Researcher: The target is a Tn5 transposase dimerisation domain-containing protein from Burkholderiales: MSRQSVLTDGSTLLFFDPDEIQAAYLLRKKTPPDKPRLNDVLRQVACIGGFLARKSDGEPGVKTIWLGLKDVHVAVETIRTLREIGALKSCV

The starting binder is a nanobody: QLQLVESGGGLVQAGGSMRLSCAASGTGIPSIMGWHRQAPGKQRELVAKIIEGLTEYDDSVKGRFTISRDNTKNTVYLQMNSLKVEDTAVYYCAALVSFYGPVTYWGQGTQVTVSS

This is the structural model for those sequences.
């Protein structure tokens, strides 16, 4: 019988693949850290979706994350396409 | 506190189909829900995730698996078609509830065994 568990950290790759993480930081014009934390990746995605991350803003909503992930997904497909045609190696 | 209960796993022959269900109960509205799997001796890997109408799949299951969500029942499904022996794993449902100080929840898992 299944039982519930709560995971509070270290789960970044369980919710985001490496290409999504790379794309999120790329769209934010940043270099990803060696071990990106889940809340950091979520903040990048939220900012892409329009979250301003000001002290008074509270937390991002589902729509903001959804909008950010749409852009991340486009960037992932672009990166994969450039890799497949060899353009990424020459553009670095 | 959110609780996730998976169902629908079992034994199936290669080429067959199976649907997994994950019912969420308790407090909180999941923002991202998804399915992961862990084969023996392997790391747990993301299979599919859904947020609103946006879906994403691991390349190994694209075209064969479909994730969907019924918000009225707070339930997520994974329809698995054209199953391969390589799909054999324990499948876990996962949910992410908050984006500021995120909290994640996992089910106990359901075994899917694909025989040749």
């Amino acid at each position: 019988m299944s039982r519930q568990s709560v995971l509070t950290d270290g789960s970044t790759l369980l919710f985001f693949d490496p290409d999504e993480i790379q794309a999120a930081y790329l769209l934010r014009k940043k270099t990803p850290p060696d071990k990106p934390r889940l809340n950091d990746v979520l903040r990048q995605v939220a900012c892409i979706g329009g979250f301003l991350a000001r002290k008074s803003d509270g937390e991002p909503g589902v729509k903001t994350i959804w909008l950010g992930l749409k852009d991340v997904h486009v960037a992932v497909e672009t990166i994969r396409t450039l890799r497949e045609i060899g353009a990424l190696k020459s553009c670095v | 506190q959110l609780q996730l209960v998976e169902s629908g796993g079992g034994l199936v022959q290669a080429g067959g189909s199976m649907r997994l269900s994950c019912a969420a109960s308790g407090t909180g509205i999941p923002s991202i829900m998804g399915w992961h799997r862990q084969a023996p001796g392997k790391q747990r890997e993301l299979v599919a995730k859904i947020i609103e109408g946006l879906t994403e799949y691991d390349d190994s299951v694209k075209g064969r698996f479909t994730i969907s969500r019924d918000n009225t029942k707070n339930t997520v499904y994974l329809q698995m078609n054209s199953l391969k022996v390589e799909d054999t794993a324990v499948y876990y449902c996962a949910a992410l509830v908050s984006f500021y100080g995120p909290v994640t929840y996992w089910g106990q898992g359901t075994q899917v065994t694909v025989s040749s």

Where do they meet?

Modeller: At a mostly helical site. The nanobody's framework and CDR3 cover target Leu14 and Phe15, with CDR3 extending to target Leu38 and Leu42. CDR2 lies along the target helix bearing Val62, Trp66 and His73, near target Asp17 and Glu20. Numbering is sequential along each chain and follows no antibody scheme. All structures and binding effects here are computed, and none has been tested experimentally.

Researcher: What about lysine in place of Ser98, tyrosine in place of Phe99 and leucine in place of Tyr100, all in CDR3?

Modeller: Binder Ser98 hydrogen-bonds to target Glu59, which binder Tyr100 also touches. Binder Phe99 rests against target Leu42, Ile65 and Pro60 through Val62. The variant ranks worse than the start. It has no reliable pose, and the three effects cannot be separated.

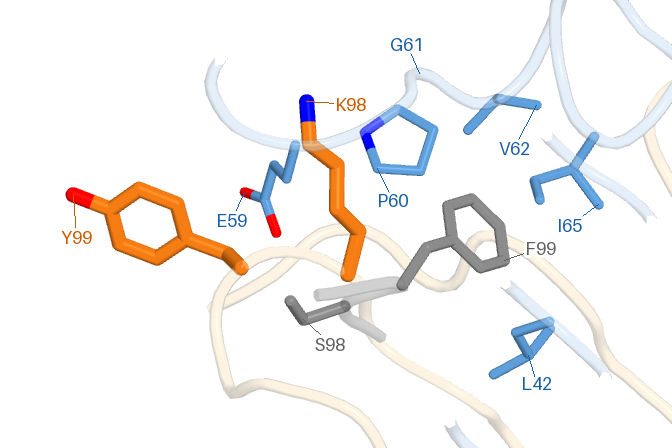
Lysine in place of Ser98 and tyrosine in place of Phe99 are overlaid on the earlier pose, with old side chains gray, new ones orange, and target residues including Leu42, Glu59 and Ile65 blue. Here and below, any dashes link polar atoms that lie close in one sampled model; some don't hold up in repeat predictions, and the text doesn't count them.

Researcher: And tryptophan in place of Lys49, in CDR2?

Modeller: That lysine forms a salt bridge with target Glu20 and a hydrogen bond to the backbone of target Phe15. The substitution is predicted to impair binding. No dependable pose emerges, plausibly because a bulky neutral ring cannot reproduce those polar contacts.

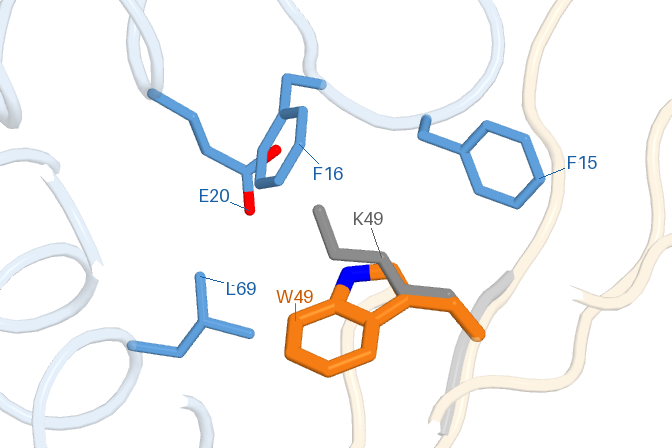
Tryptophan in place of Lys49 is overlaid on the earlier pose near target Phe15 and Glu20.

Researcher: What of histidine in place of the binder's Lys49?

Modeller: The same links to target Phe15 and Glu20 are at stake, and this is also expected to hurt. The binder's placement is uncertain. Histidine is shorter and mostly uncharged, so it probably cannot bridge both partners.

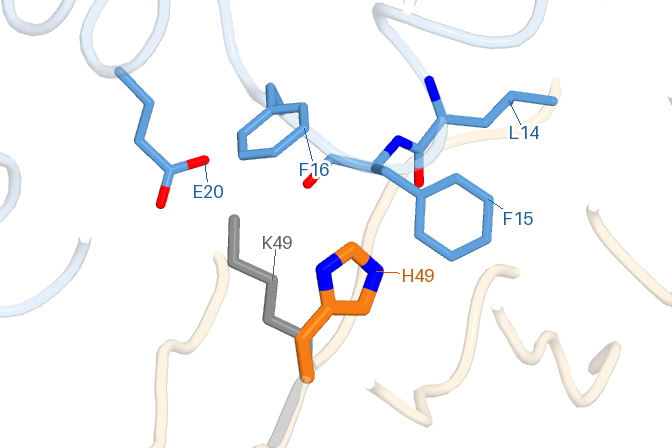
Histidine in place of Lys49 is overlaid on the earlier pose near target Leu14, Phe15 and Glu20.

Researcher: Suppose the binder has valine in place of Ile32, glutamine in place of Pro102 and glutamine in place of Tyr105?

Modeller: The CDR1 isoleucine touches target Phe15. In CDR3, the proline lies against target Leu38, Asn39 and Leu42, while the tyrosine has no consistent partner. The combination is computed to be unfavorable and yields no trustworthy pose. Polar glutamine may suit the target's leucines poorly, though its effect is not isolated.

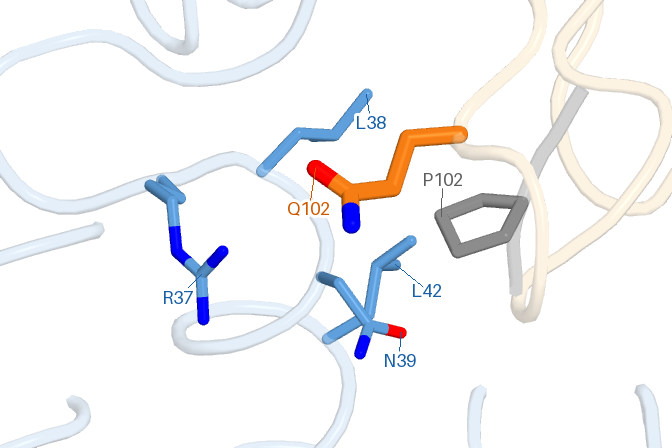
Glutamine in place of Pro102 appears with target Leu38, Asn39 and Leu42.

Researcher: How about lysine in place of Ser98, lysine in place of Phe99 and leucine in place of Pro102?

Modeller: These CDR3 residues respectively meet target Glu59, the patch around target Ile65, and the helix carrying target Leu38. The variant ranks worse, with its pose unresolved. Putting a charge where phenylalanine covers nonpolar surface could contribute.

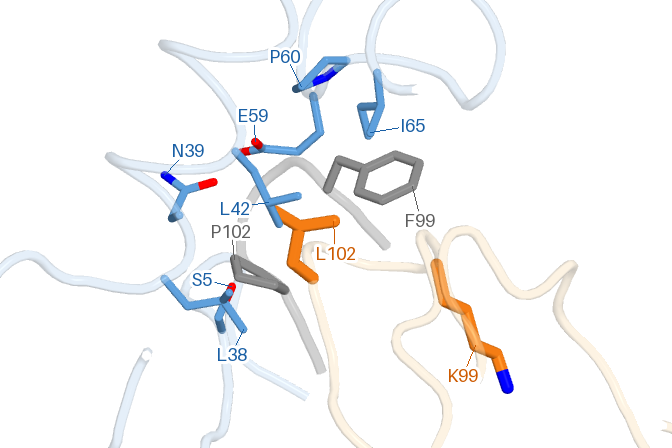
Lysine in place of Phe99 and leucine in place of Pro102 appear with target Leu38, Leu42 and Ile65.

Researcher: And tyrosine in place of Leu54, isoleucine in place of Ala95 and alanine in place of Pro102?

Modeller: The CDR2 leucine contacts target Leu69 and Lys70. In CDR3, Ala95 grazes target Phe15 and the proline covers target Leu38, Asn39 and Leu42. Together the substitutions are predicted to destabilize the complex, and no clear pose explains why. All three variants replacing this proline rank worse, but each carries other changes.

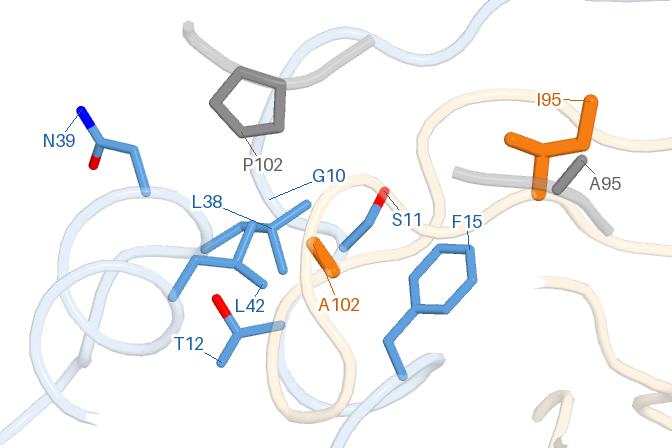
Isoleucine in place of Ala95 and alanine in place of Pro102 are overlaid on the earlier pose near target Phe15, Leu38 and Leu42.

Researcher: What does arginine in place of Glu56 do?

Modeller: This CDR2 glutamate leans on target His73, close to the like charge of target Glu20. The substitution is predicted to improve binding greatly, and the variant becomes the running best. Arginine keeps the histidine contact and forms salt bridges with target Asp17 and Glu20. Turning repulsion into attraction apparently outweighs having the target's positive Arg80 nearby.

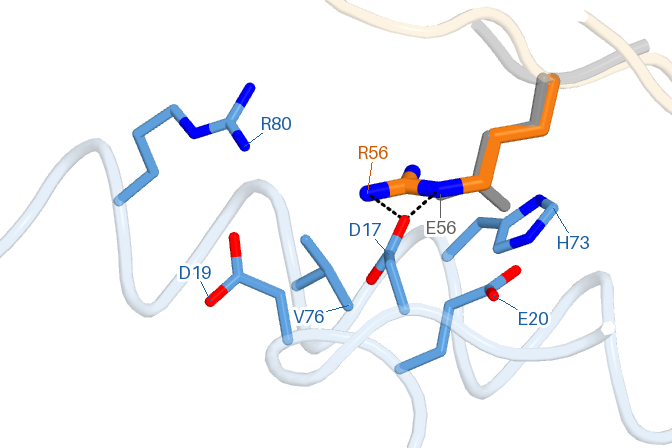
Arginine in place of Glu56 appears with target Asp17, Glu20, His73 and Arg80.

Researcher: With that carried forward, what about leucine in place of Gly101?

Modeller: This CDR3 glycine has no lasting contact with the target. The variant ranks about level with the running best and is not kept. Leucine finds no steady partner either, which probably explains the tie.

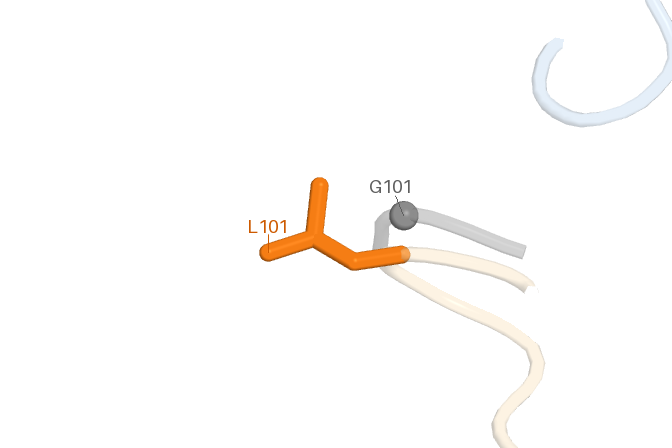
Leucine in place of Gly101 is shown with no target residue near enough to draw.

Researcher: And tyrosine in place of the binder's Ser98?

Modeller: In the running best, that serine only brushes target Glu59. Predicted binding is essentially unchanged, so serine stays. Tyrosine settles against target Leu42, Glu59 and Pro60, but binder Phe99 and Tyr100 give up contacts with those same residues. It seems merely to take over its neighbors' work.

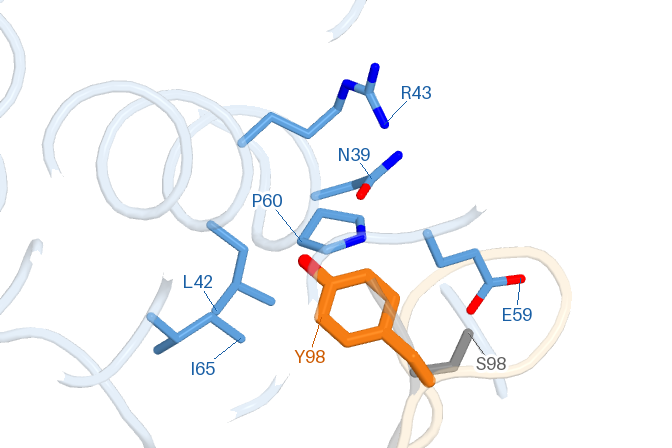
Tyrosine in place of Ser98 appears with target Leu42, Glu59 and Pro60.

Researcher: What about glutamate in place of Val103, in CDR3?

Modeller: The valine just reaches target Ser5. The substitution is computed to be neutral and is left out. Glutamate only skims target Val6, suggesting a peripheral position. Elsewhere, binder Arg44 gains contact with target Leu14, while binder Ile32 loses target Phe15.

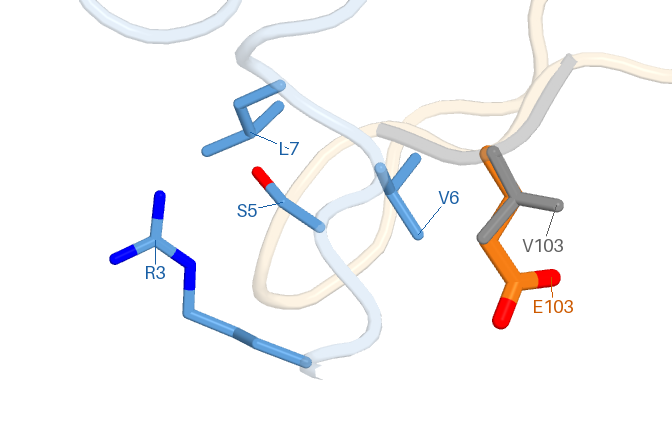
Glutamate in place of Val103 appears with target Ser5, Val6 and Leu7.

Researcher: How does leucine in place of Glu52 fare?

Modeller: This CDR2 glutamate lies against target Val62 and Trp66. The variant ranks far worse than the running best. Leucine keeps both contacts, adds target Ile65 and makes a backbone hydrogen bond to target Trp66. However, binder Ile51 loses all three of those partners and meets target Leu69 instead. Displacing that neighbor likely costs more than leucine adds.

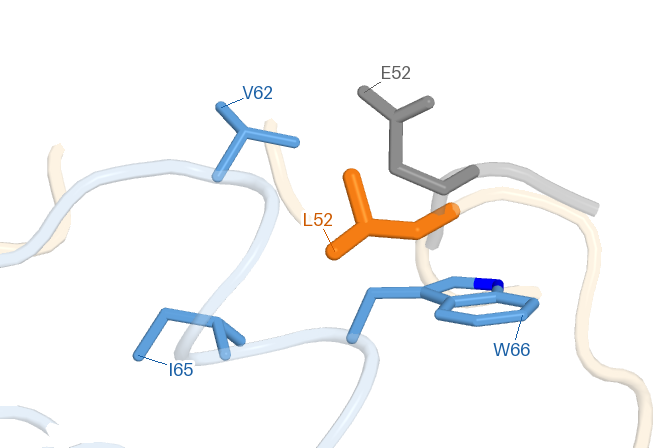
Leucine in place of Glu52 appears with target Val62, Ile65 and Trp66.

Researcher: And valine in place of the binder's Arg56?

Modeller: The arginine pairs with target Asp17 and Glu20 and rests on target His73. Valine is expected to hurt. It retains only the histidine contact, while binder Leu54 loses target Lys70 and His73, and binder Ile32 loses target Phe15. The missing salt bridges are the likeliest cause.

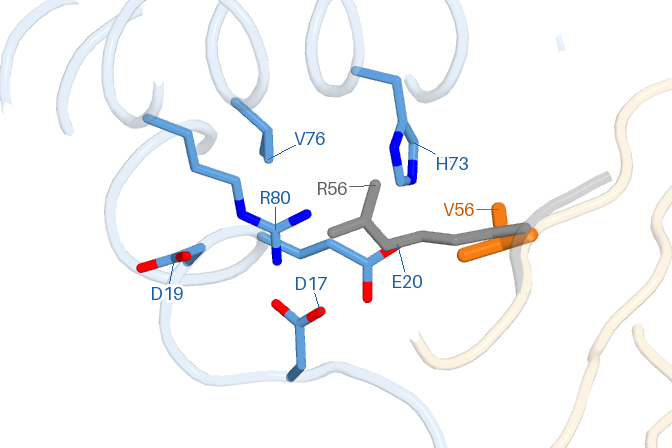
Valine in place of Arg56 appears with target Asp17, Glu20 and His73.

Researcher: What if the binder has leucine in place of Ile32, lysine in place of Arg56 and asparagine in place of Tyr100?

Modeller: Here the isoleucine touches target Phe15 and Phe16, the arginine bridges the two acids, and the tyrosine meets target Glu59 and Pro60. The set is predicted to impair binding. Lysine keeps a salt bridge only to target Asp17, leucine loses target Phe16, and asparagine loses target Pro60. Any of these losses might matter. New contacts from binder Ser31 to target Val62, and from the backbone of binder Gly101 to target Asn39, apparently do not compensate.

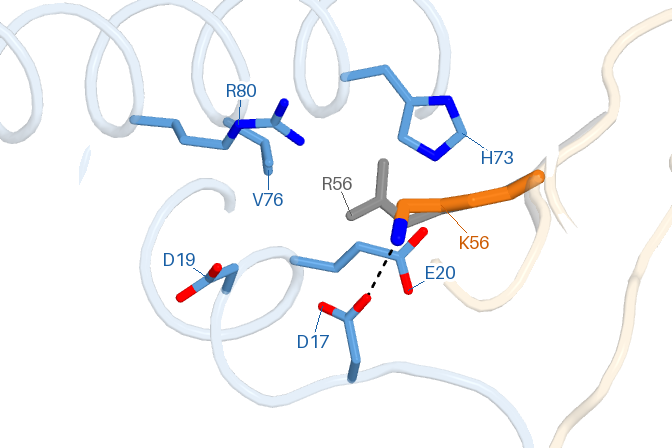
Lysine in place of Arg56 appears with target Asp17, Glu20 and His73.

Researcher: What about methionine in place of the binder's Lys49?

Modeller: The lysine still engages target Glu20 and the backbone of target Phe15. The substitution is computed to be strongly unfavorable, leaving no credible pose. Methionine is similarly long and flexible, which points to the charged amino group as what matters.

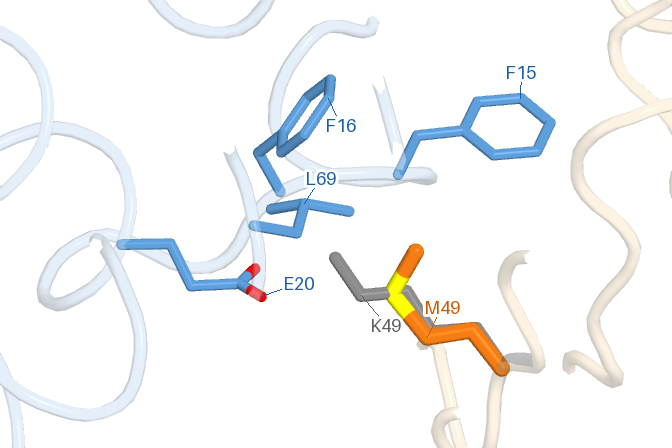
Methionine in place of Lys49 is overlaid on the earlier pose near target Phe15 and Glu20.

Researcher: And tyrosine in place of that same Lys49?

Modeller: Exchanging the lysine, with its salt bridge and hydrogen bond, is predicted to destabilize the complex severely. The binder cannot be placed with confidence. A hydroxyl can donate a hydrogen bond, but presumably cannot stand in for the charge.

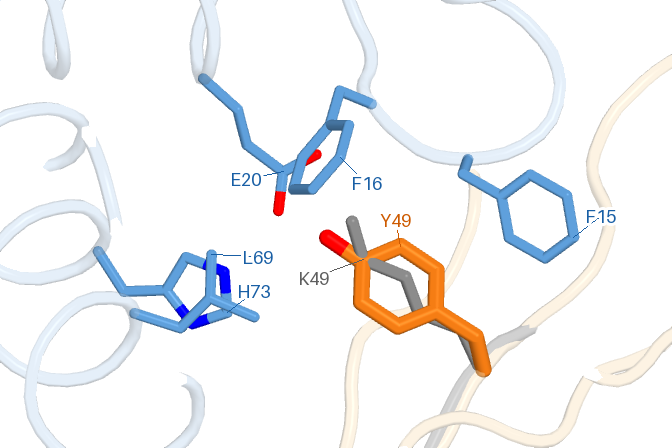
Tyrosine in place of Lys49 is overlaid on the earlier pose near target Phe15, Glu20 and His73.

Researcher: What happens with aspartate in place of Gly53?

Modeller: This CDR2 glycine makes no persistent target contact. The substitution is expected to help, and joins binder Arg56 in the running best. Aspartate hydrogen-bonds to target Trp66, and binder Arg44 gains contact with target Leu14. The benefit probably comes from adding a polar interaction without displacing the neighbors.

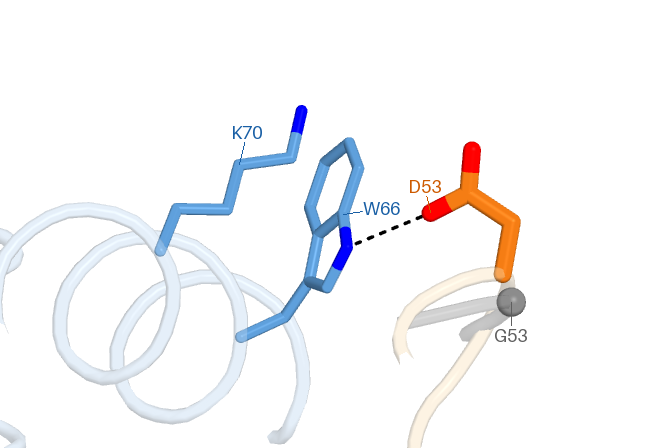
Aspartate in place of Gly53 appears with target Trp66 and Lys70.

Researcher: From there, what about asparagine in place of the binder's Arg56?

Modeller: The arginine still bridges target Asp17 and Glu20. This variant ranks worse. Asparagine hydrogen-bonds to target Glu20 and touches target His73, while binder Arg44 loses target Leu14. A neutral hydrogen bond seems a poor exchange for the salt bridges.

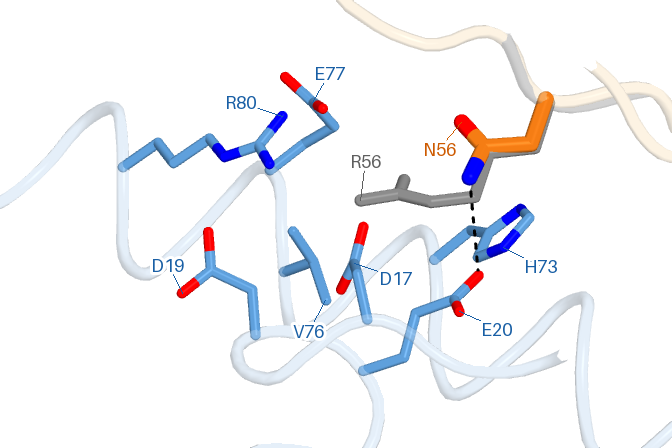
Asparagine in place of Arg56 appears with target Asp17, Glu20 and His73.

Researcher: And leucine in place of Thr104, in CDR3?

Modeller: The threonine sits against target Phe15. The variant ranks about the same, so threonine stays. Leucine additionally reaches target Ser11 and Leu38, but binder Pro102 loses target Leu42 and binder Arg44 loses target Leu14. The gains and losses may cancel.

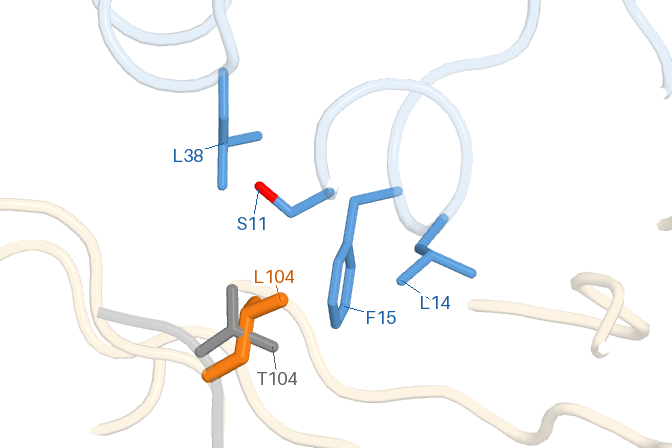
Leucine in place of Thr104 appears with target Ser11, Phe15 and Leu38.

Researcher: What about valine in place of Ala95, threonine in place of Ser98 and arginine in place of Tyr100?

Modeller: These CDR3 residues make only glancing contacts: alanine with target Phe15, serine with target Leu42, Glu59, Pro60 and Ile65, and tyrosine with target Glu59. The combination is predicted to stabilize the complex and becomes the running best. Threonine nestles against target Leu42 and Ile65 and hydrogen-bonds to the backbone of target Pro60. Valine and arginine hardly engage the target, and binder Arg44 loses target Leu14. Threonine's methyl and hydroxyl may suit this mixed surface, but no variant isolates its contribution.

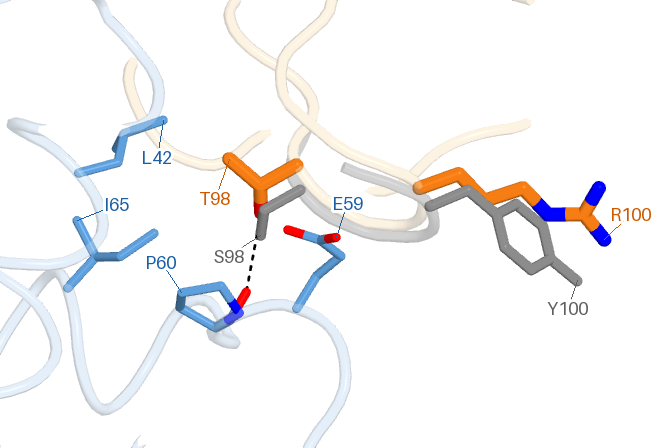
Threonine in place of Ser98 and arginine in place of Tyr100 appear with target Leu42, Glu59, Pro60 and Ile65.

Researcher: Which design ranks best overall?

Modeller: The binder carrying Asp53, Arg56, Val95, Thr98 and Arg100 ranks far better than the start and has a confidently predicted interface: QLQLVESGGGLVQAGGSMRLSCAASGTGIPSIMGWHRQAPGKQRELVAKIIEDLTRYDDSVKGRFTISRDNTKNTVYLQMNSLKVEDTAVYYCAVLVTFRGPVTYWGQGTQVTVSS

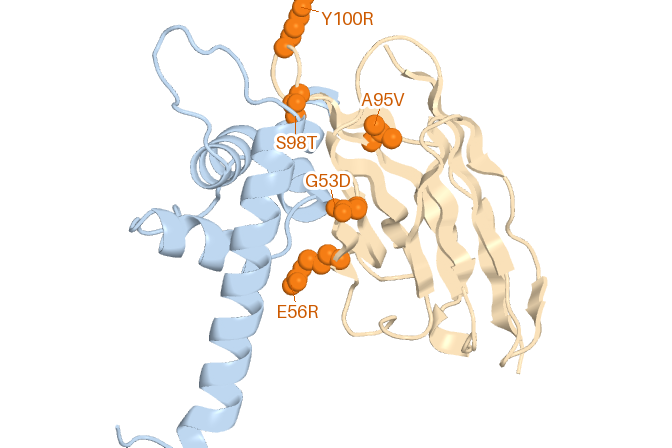
The whole final complex shows the target in pale blue and the binder in pale orange, with side chains that differ from the start as orange spheres.

Researcher: So what does this target want from a binder?

Modeller: Above all, the predictions favor long, positive side chains facing its acidic patch: binder Lys49 for target Glu20 and the Phe15 backbone, and binder Arg56 for target Asp17 and Glu20.

Along the target's Trp66 helix, they favor nonpolar packing by binder Ile51 and Leu54, with binder Glu52 retained and a hydrogen-bond acceptor such as aspartate at binder position 53. Binder Ile32, His36, Leu96 and Trp106 cover target Leu14 and Phe15. Near target Leu42, the compact binder residues Thr98 and Pro102 look suitable, although that evidence comes from combined substitutions.

The predictions disfavor replacing binder Lys49, putting an acidic or short neutral residue at binder position 56, and dislodging binder Ile51. Extra bulk is expected to offer little where it finds no partner or merely takes contacts from a neighbor.